# Designing a nanobody against polyhydroxyalkanoic acid synthase

The target was a bacterial polyhydroxyalkanoic acid synthase.

Target sequence: MNYGTATRFSPARVLELAEQFFGHSGLGLHVEARRSDGVDLVGPRGRVTVKVQMTNGTTEVFLTTQALDEQVRQFMVEIYEEAQHA

Starting nanobody, numbered sequentially along the chain: EVQLVESGGGLVQPGGSLRLSCAASGFIFQYYWFSWVRQAPGKGLEWIGRIRITGRAKYNPSLESLVTISRDNSKNTLYLQMNSLRAEDTATYYCARVEVDIDPFGVHFRLDVWGQGTTVTVSS

Folding the sequences together gives this model.
């Protein structure tokens, strides 16, 4: 249950969007940990681990979950569409 | 048990308005996107629109001026507001839960859980 995508958003912006989507103002998951390259979010039904790295001007985004696969796919659609408007 | 139940259908006169409700149970409502779909007697399914967890909605362009989709996460309820109803709006109205599917051909939205529907009749 690993997901990967790429975006032109910076690593910091991707993590900000992930916290907005999964976290308190979105799905209501709790931020369990923050790192310069990632964030871990946990809720009653499961957890999401987000990792980012910059490669050749593109941000690689890796997401891992055991029970929030649908919500991870929703997030991937959201960051794709936000990049189209940025 | 994962369940969606529509209500609020009935008989309405042309030009009237109606609000349909869709009550959800057995899953975390705020985690999902939803669609409204309708089927007129003897016709195929017609997509009305889809709403995301944020409340942002997208509509069938042919219906956009007639309908508004909203959600109340605190009540686990999805709504369809319909205005200026005409005889051609007579149909069974369904709410359904959206499943996002991503493959090499693009992004697809499937409807994996359906209500039983509520019937709206627009007649003099």
């Amino acid at each position: 249950m690993n997901y990967g995508t790429a975006t032109r958003f910076s690593p910091a912006r991707v993590l900000e969007l992930a916290e907005q989507f999964f976290g308190h103002s979105g799905l209501g998951l709790h931020v369990e940990a923050r790192r310069s390259d990632g964030v871990d979010l946990v809720g009653p039904r499961g957890r999401v681990t987000v990792k980012v790295q910059m490669t050749n001007g593109t941000t690689e985004v890796f997401l891992t979950t055991q029970a929030l696969d649908e919500q991870v796919r929703q997030f991937m659609v959201e960051i794709y569409e936000e990049a189209q408007h940025a | 048990e994962v369940q969606l139940v529509e209500s609020g259908g009935g008989l309405v006169q042309p030009g009237g308005s109606l609000r349909l409700s869709c009550a959800a149970s057995g899953f975390i409502f705020q985690y999902y996107w939803f669609s409204w779909v309708r089927q007129a007697p003897g016709k195929g399914l017609e997509w009305i629109g889809r709403i995301r967890i944020t409340g942002r909605a997208k509509y069938n362009p042919s219906l956009e001026s007639l309908v508004t989709i909203s959600r109340d996460n605190s009540k686990n309820t999805l709504y369809l507001q319909m205005n200026s109803l005409r005889a051609e709006d007579t149909a069974t109205y369904y709410c359904a839960r959206v499943e996002v599917d991503i493959d090499p051909f693009g992004v697809h939205f499937r409807l994996d859980v359906w209500g039983q529907g509520t019937t709206v009749t627009v007649s003099s």

All structures and binding effects described here were computed rather than measured.

## The three CDR loops and the target's helices

The first variant, W33G, removed a CDR1 tryptophan that lay against target Q74 and V77 and hydrogen-bonded to Q74. For this binder, the change was predicted to hinder binding severely, and the starting design was kept. Glycine only grazed Q74. New contacts elsewhere, including a salt bridge from binder R50 to target E81, apparently could not replace the large indole ring.

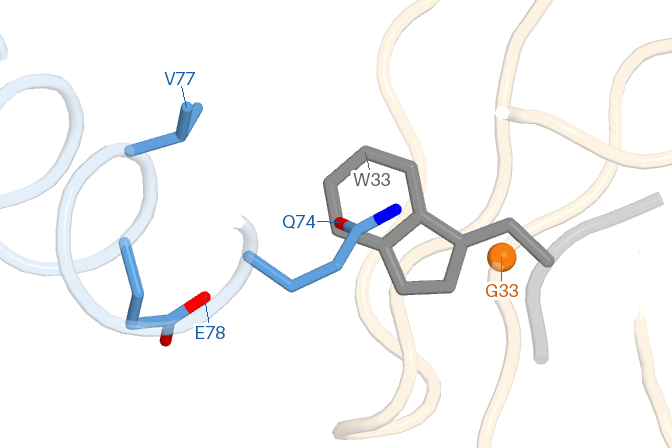
W33G beside target Q74, V77 and E78, with the old side chain gray, the new one orange and the target's residues blue. In every panel, a dashed line is a polar contact in that particular model; the text counts only contacts that most of the models share.

Y31F+V107P changed a CDR1 tyrosine set among target L27, R45, L68 and Q71, and a CDR3 valine touching target V77. The model suggested that the pair left affinity higher than before, and this became the best design so far. F31 kept the tyrosine's contacts, including backbone hydrogen bonds to target Q71 and Q74. Binder P107 and I102 both reached target Y80, while binder V100 gained target Q74 and V77. Broader CDR3 packing may explain the gain, although neither change was tried alone.

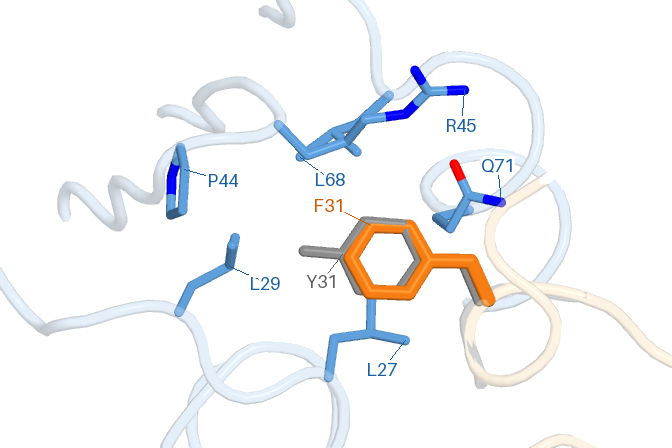
Y31F among target L27, R45, L68 and Q71.

I53V+P107A trimmed a CDR2 isoleucine touching target F21 and L27, along with the proline on target V77 and Y80. All told, the variant was predicted to bind about as well, and it was set aside. V53 kept both partners, whereas A107 lost Y80 and scarcely met V77, suggesting that the proline's own contacts were dispensable here.

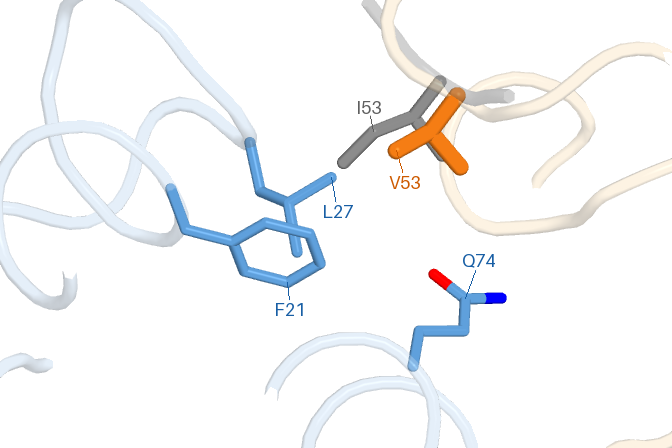
I53V near target F21, L27 and Q74.

## The target's acidic side chains

E99Q neutralized a CDR3 glutamate close to the similarly charged target E70. If tested, it was expected to come out level with the best design so far, so it was not adopted. Glutamine rested against E70 without the repulsion, which had probably cost little.

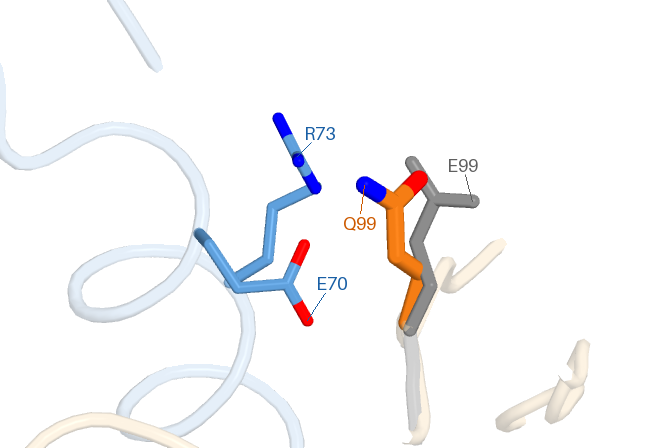
E99Q beside target E70 and R73.

R52K+D101G replaced a CDR2 arginine salt-bridged to target E78 and E81, and a CDR3 aspartate that only brushed target R73 and V77. Once both changes were made, the modelled interaction was preserved at about the same strength, and neither was kept. Lysine maintained both salt bridges and G101 stayed peripheral, so either positive side chain seemed to serve at position 52.

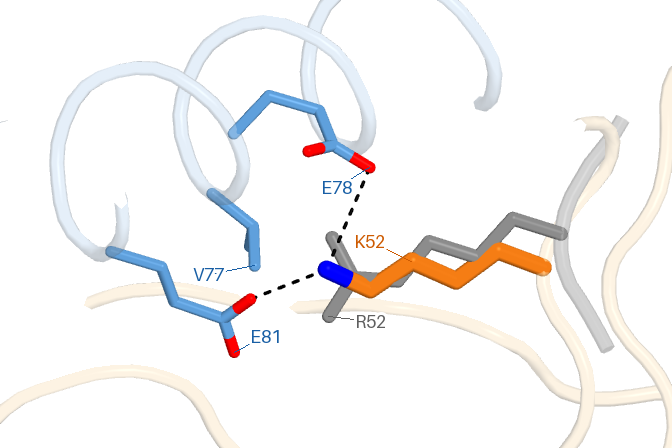
R52K beside target V77, E78 and E81.

## The surface around target Q74 and V77

V100I+P107L enlarged two CDR3 residues. The valine touched target R73, Q74 and V77, with backbone hydrogen bonds to E70 and R73, while the proline covered target V77 and Y80. In the model, the pair appeared to impair binding and was rejected. I100 kept the valine's contacts, but L107 lost Y80, and binder I102 lost both V77 and Y80. The extra bulk may have disturbed how the loop sat.

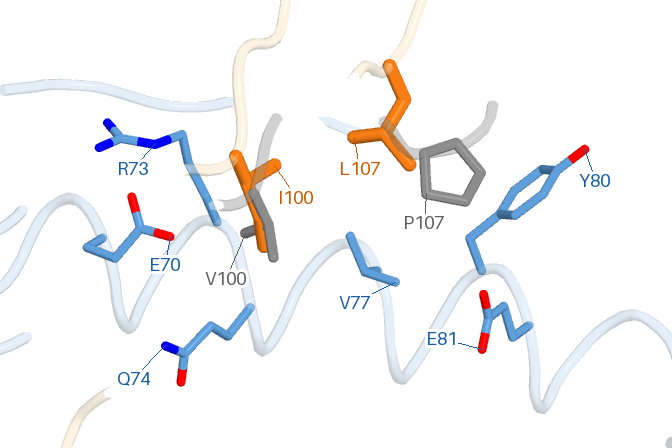
V100I+P107L along target E70, R73, Q74, V77 and Y80.

W33Y+V100A shrank the tryptophan on target Q74, V77 and E78 and the valine on target R73, Q74 and V77. For this binder, the combination was predicted to hinder binding greatly, and it was dropped. No reliable bound arrangement emerged. Lost packing around V77 was a plausible cause, but there were no contacts to confirm it.

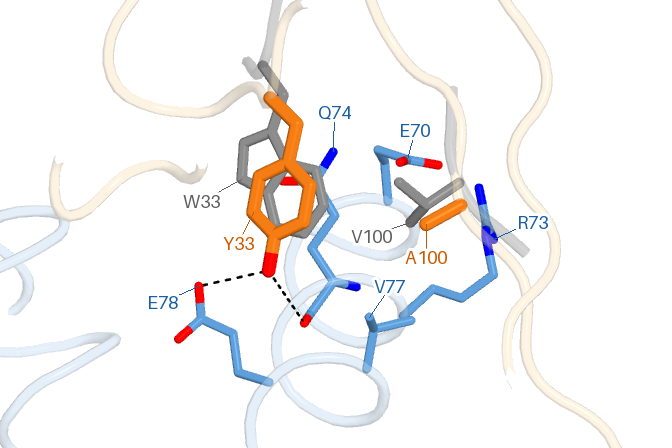
W33Y+V100A with target R73, Q74, V77 and E78.

F31T+V100K replaced the ring among target L27, R45, L68 and Q71, and put a charge in place of the same CDR3 valine. The model suggested far lower affinity than before, so the variant was discarded. The binder shifted: T31 met target F21, G26 and L27, and the backbone hydrogen bonds at both changed positions disappeared. Either change could have unseated it.

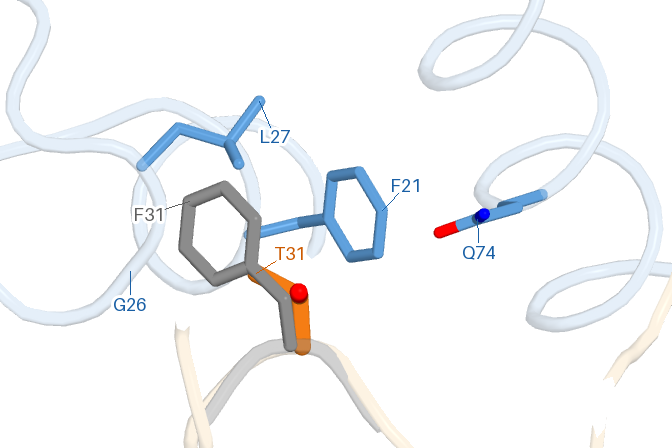
F31T near target F21, G26, L27 and Q74, with the old binder laid onto the new pose.

W33L+D101E exchanged the tryptophan on target Q74, V77 and E78 for leucine and lengthened the aspartate near target R73 and V77. All told, the variant was predicted to bind far more weakly and was not kept. The model could not place it with confidence. Every variant lacking W33 had fared badly, which pointed to the missing indole, although D101E may have contributed.

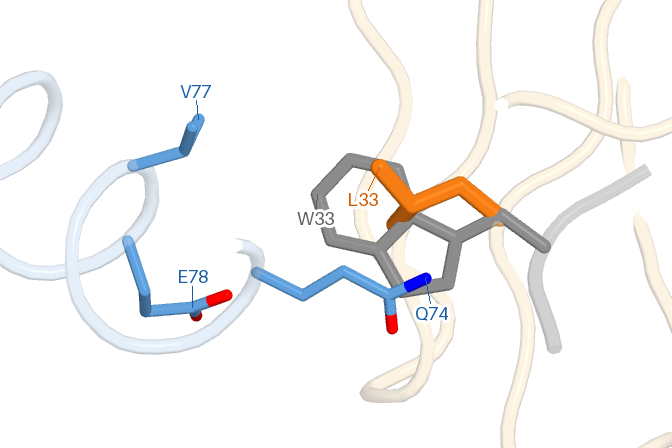
W33L beside target Q74, V77 and E78.

## The rim near target Y80 and L27

G106N+P107T altered a CDR3 glycine that skimmed target Y80 and the adjacent proline on target V77 and Y80. If tested, it was expected to fall far behind the best design so far, which was retained. N106 found no stable partner, T107 hardly reached V77, and binder I102 again lost Y80. Glycine and proline both shape backbone turns, so an altered loop conformation was a reasonable explanation.

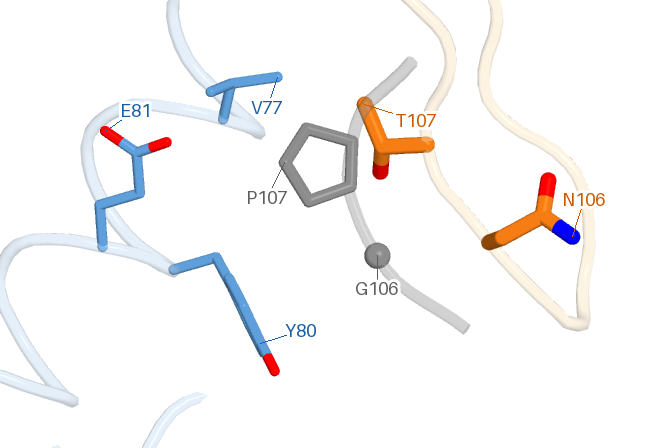
G106N+P107T near target V77, Y80 and E81.

Q30I+V98H changed a CDR1 glutamine and a CDR3 valine in only glancing contact with target L27 and E70, respectively. Once these changes were made, the predicted interaction was badly undermined, and both were abandoned. The bound arrangement became uncertain, and the sparse original contacts did not explain why.

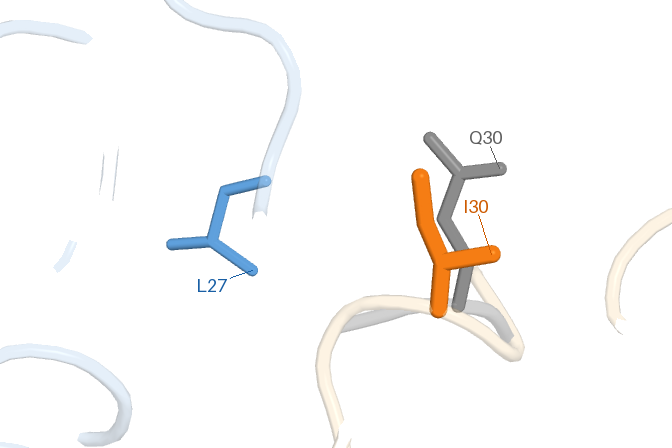
Q30I next to target L27.

H108S replaced a CDR3 histidine that had no consistent contact with the target. It appeared to have essentially no effect on predicted binding and was not carried forward. Serine likewise found no partner, as would suit a position outside the interface.

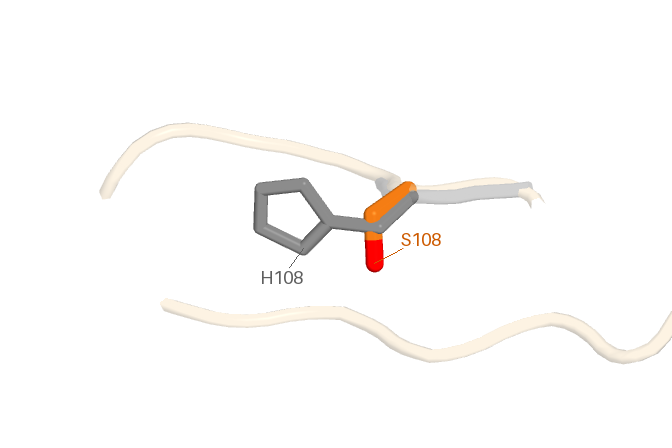
H108S, with no target residue close enough to be drawn.

F105S removed a CDR3 ring that lightly touched target Y80. For this binder, the change was computed to be binding-neutral, and phenylalanine stayed. Serine made equally marginal contact, suggesting that the ring had added little.

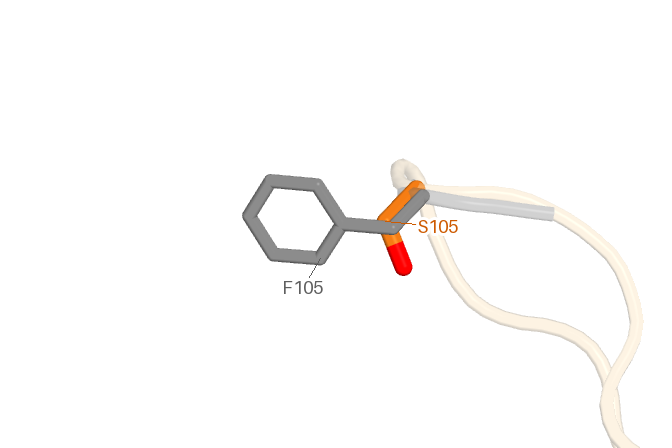
F105S, with no target residue within drawing distance.

## CDR1 and CDR2 along the target's helix

I53N put a polar amide in place of the isoleucine against target F21 and L27. The model suggested that this raised affinity, and the variant became the best design so far, keeping Y31F+V107P. N53 gave up the hydrophobic contacts and hydrogen-bonded to target Q74, while binder F31 lost touch with target R45. Amides can both donate and accept hydrogen bonds, and this pairing apparently outweighed the packing offered by isoleucine or valine.

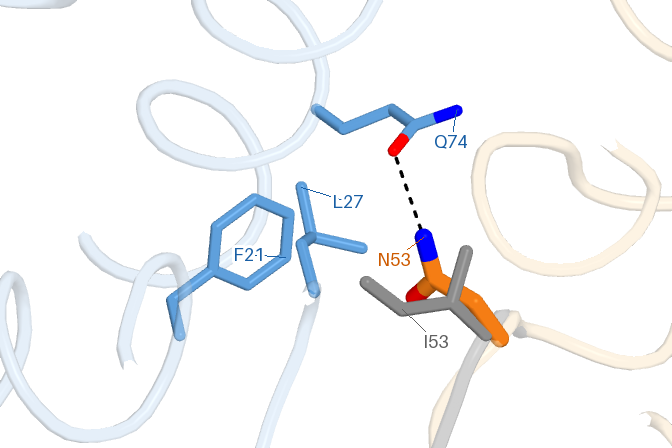
I53N among target F21, L27 and Q74.

Y32Q replaced the CDR1 tyrosine resting on target E70. All told, this variant was predicted to bind far more weakly, and tyrosine was retained. Glutamine made only faint contact with target E70, Q71 and Q74, and binder N53 lost its hydrogen bond. The ring may therefore have supported the neighboring loop as well as touching the target.

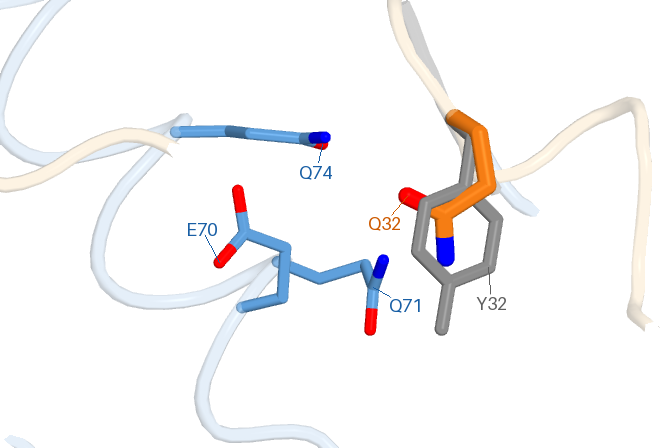
Y32Q beside target E70, Q71 and Q74.

F31Y+R52D restored tyrosine at the site touching target L27, L68 and Q71, and reversed the charge that paired with target E78 and E81. If tested, it was expected to trail the best design so far, so it was rejected. Y31 kept the ring's contacts and regained target R45, but D52 lost both salt bridges and placed a negative charge near E78. That reversal was the likelier cause, despite a new bridge from binder K58 to target E81, though the changes were not separated.

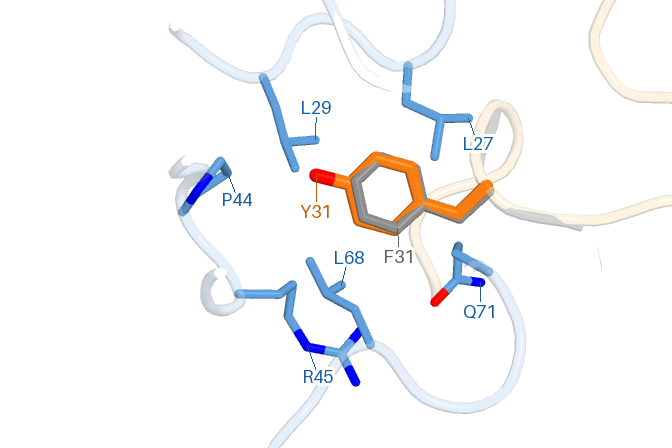
F31Y among target L27, R45, L68 and Q71.

F31T+E99H replaced the phenylalanine on target L27, L68 and Q71 and the glutamate near target E70. The pair appeared to impair predicted binding sharply and was not adopted. T31 and H99 formed hydrogen bonds to Q71 and E70, respectively, but the L68 contact vanished, as did the bond from binder N53 to target Q74. Both variants carrying F31T fared badly, suggesting a need for the ring, although neither isolated it.

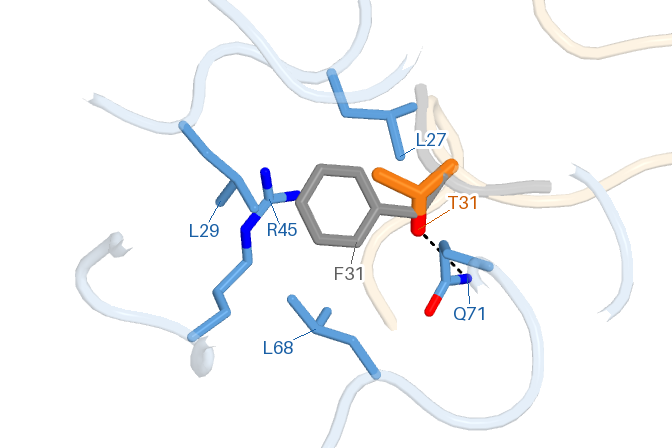
F31T near target L27, R45, L68 and Q71.

## The whole interface

The best design overall carried Y31F+I53N+V107P and was predicted to bind far better than the starting nanobody, with a confidently modelled interface.

Final sequence: EVQLVESGGGLVQPGGSLRLSCAASGFIFQFYWFSWVRQAPGKGLEWIGRIRNTGRAKYNPSLESLVTISRDNSKNTLYLQMNSLRAEDTATYYCARVEVDIDPFGPHFRLDVWGQGTTVTVSS

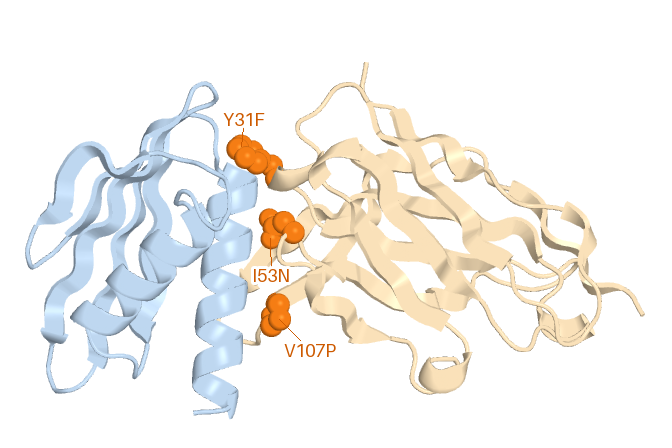
The final complex, with the target pale blue, the binder pale orange and the side chains changed by Y31F+I53N+V107P as orange spheres.

The predictions favored an aromatic CDR1: F31 against target L27, L68 and Q71, Y32 on target E70, and W33 across target Q74, V77 and E78. In CDR2, they favored a small amide at position 53 to hydrogen-bond with target Q74, and positive side chains facing target E78 and E81, supplied by arginine or lysine at 52 and the unvaried R56.

In CDR3, they favored compact nonpolar packing, with V100 hydrogen-bonded through its backbone to target E70 and R73, I102 on target M76, V77 and Y80, and proline, or perhaps alanine, at 107. Binder positions 105 and 108 tolerated serine, and 99 tolerated glutamine, without predicted gain.

The clearest changes to avoid were those removing the binder's rings at 32 and 33. Paired changes also argued, less directly, against threonine at 31, an acid at 52, replacing V100, leucine at 107, G106N+P107T and Q30I+V98H.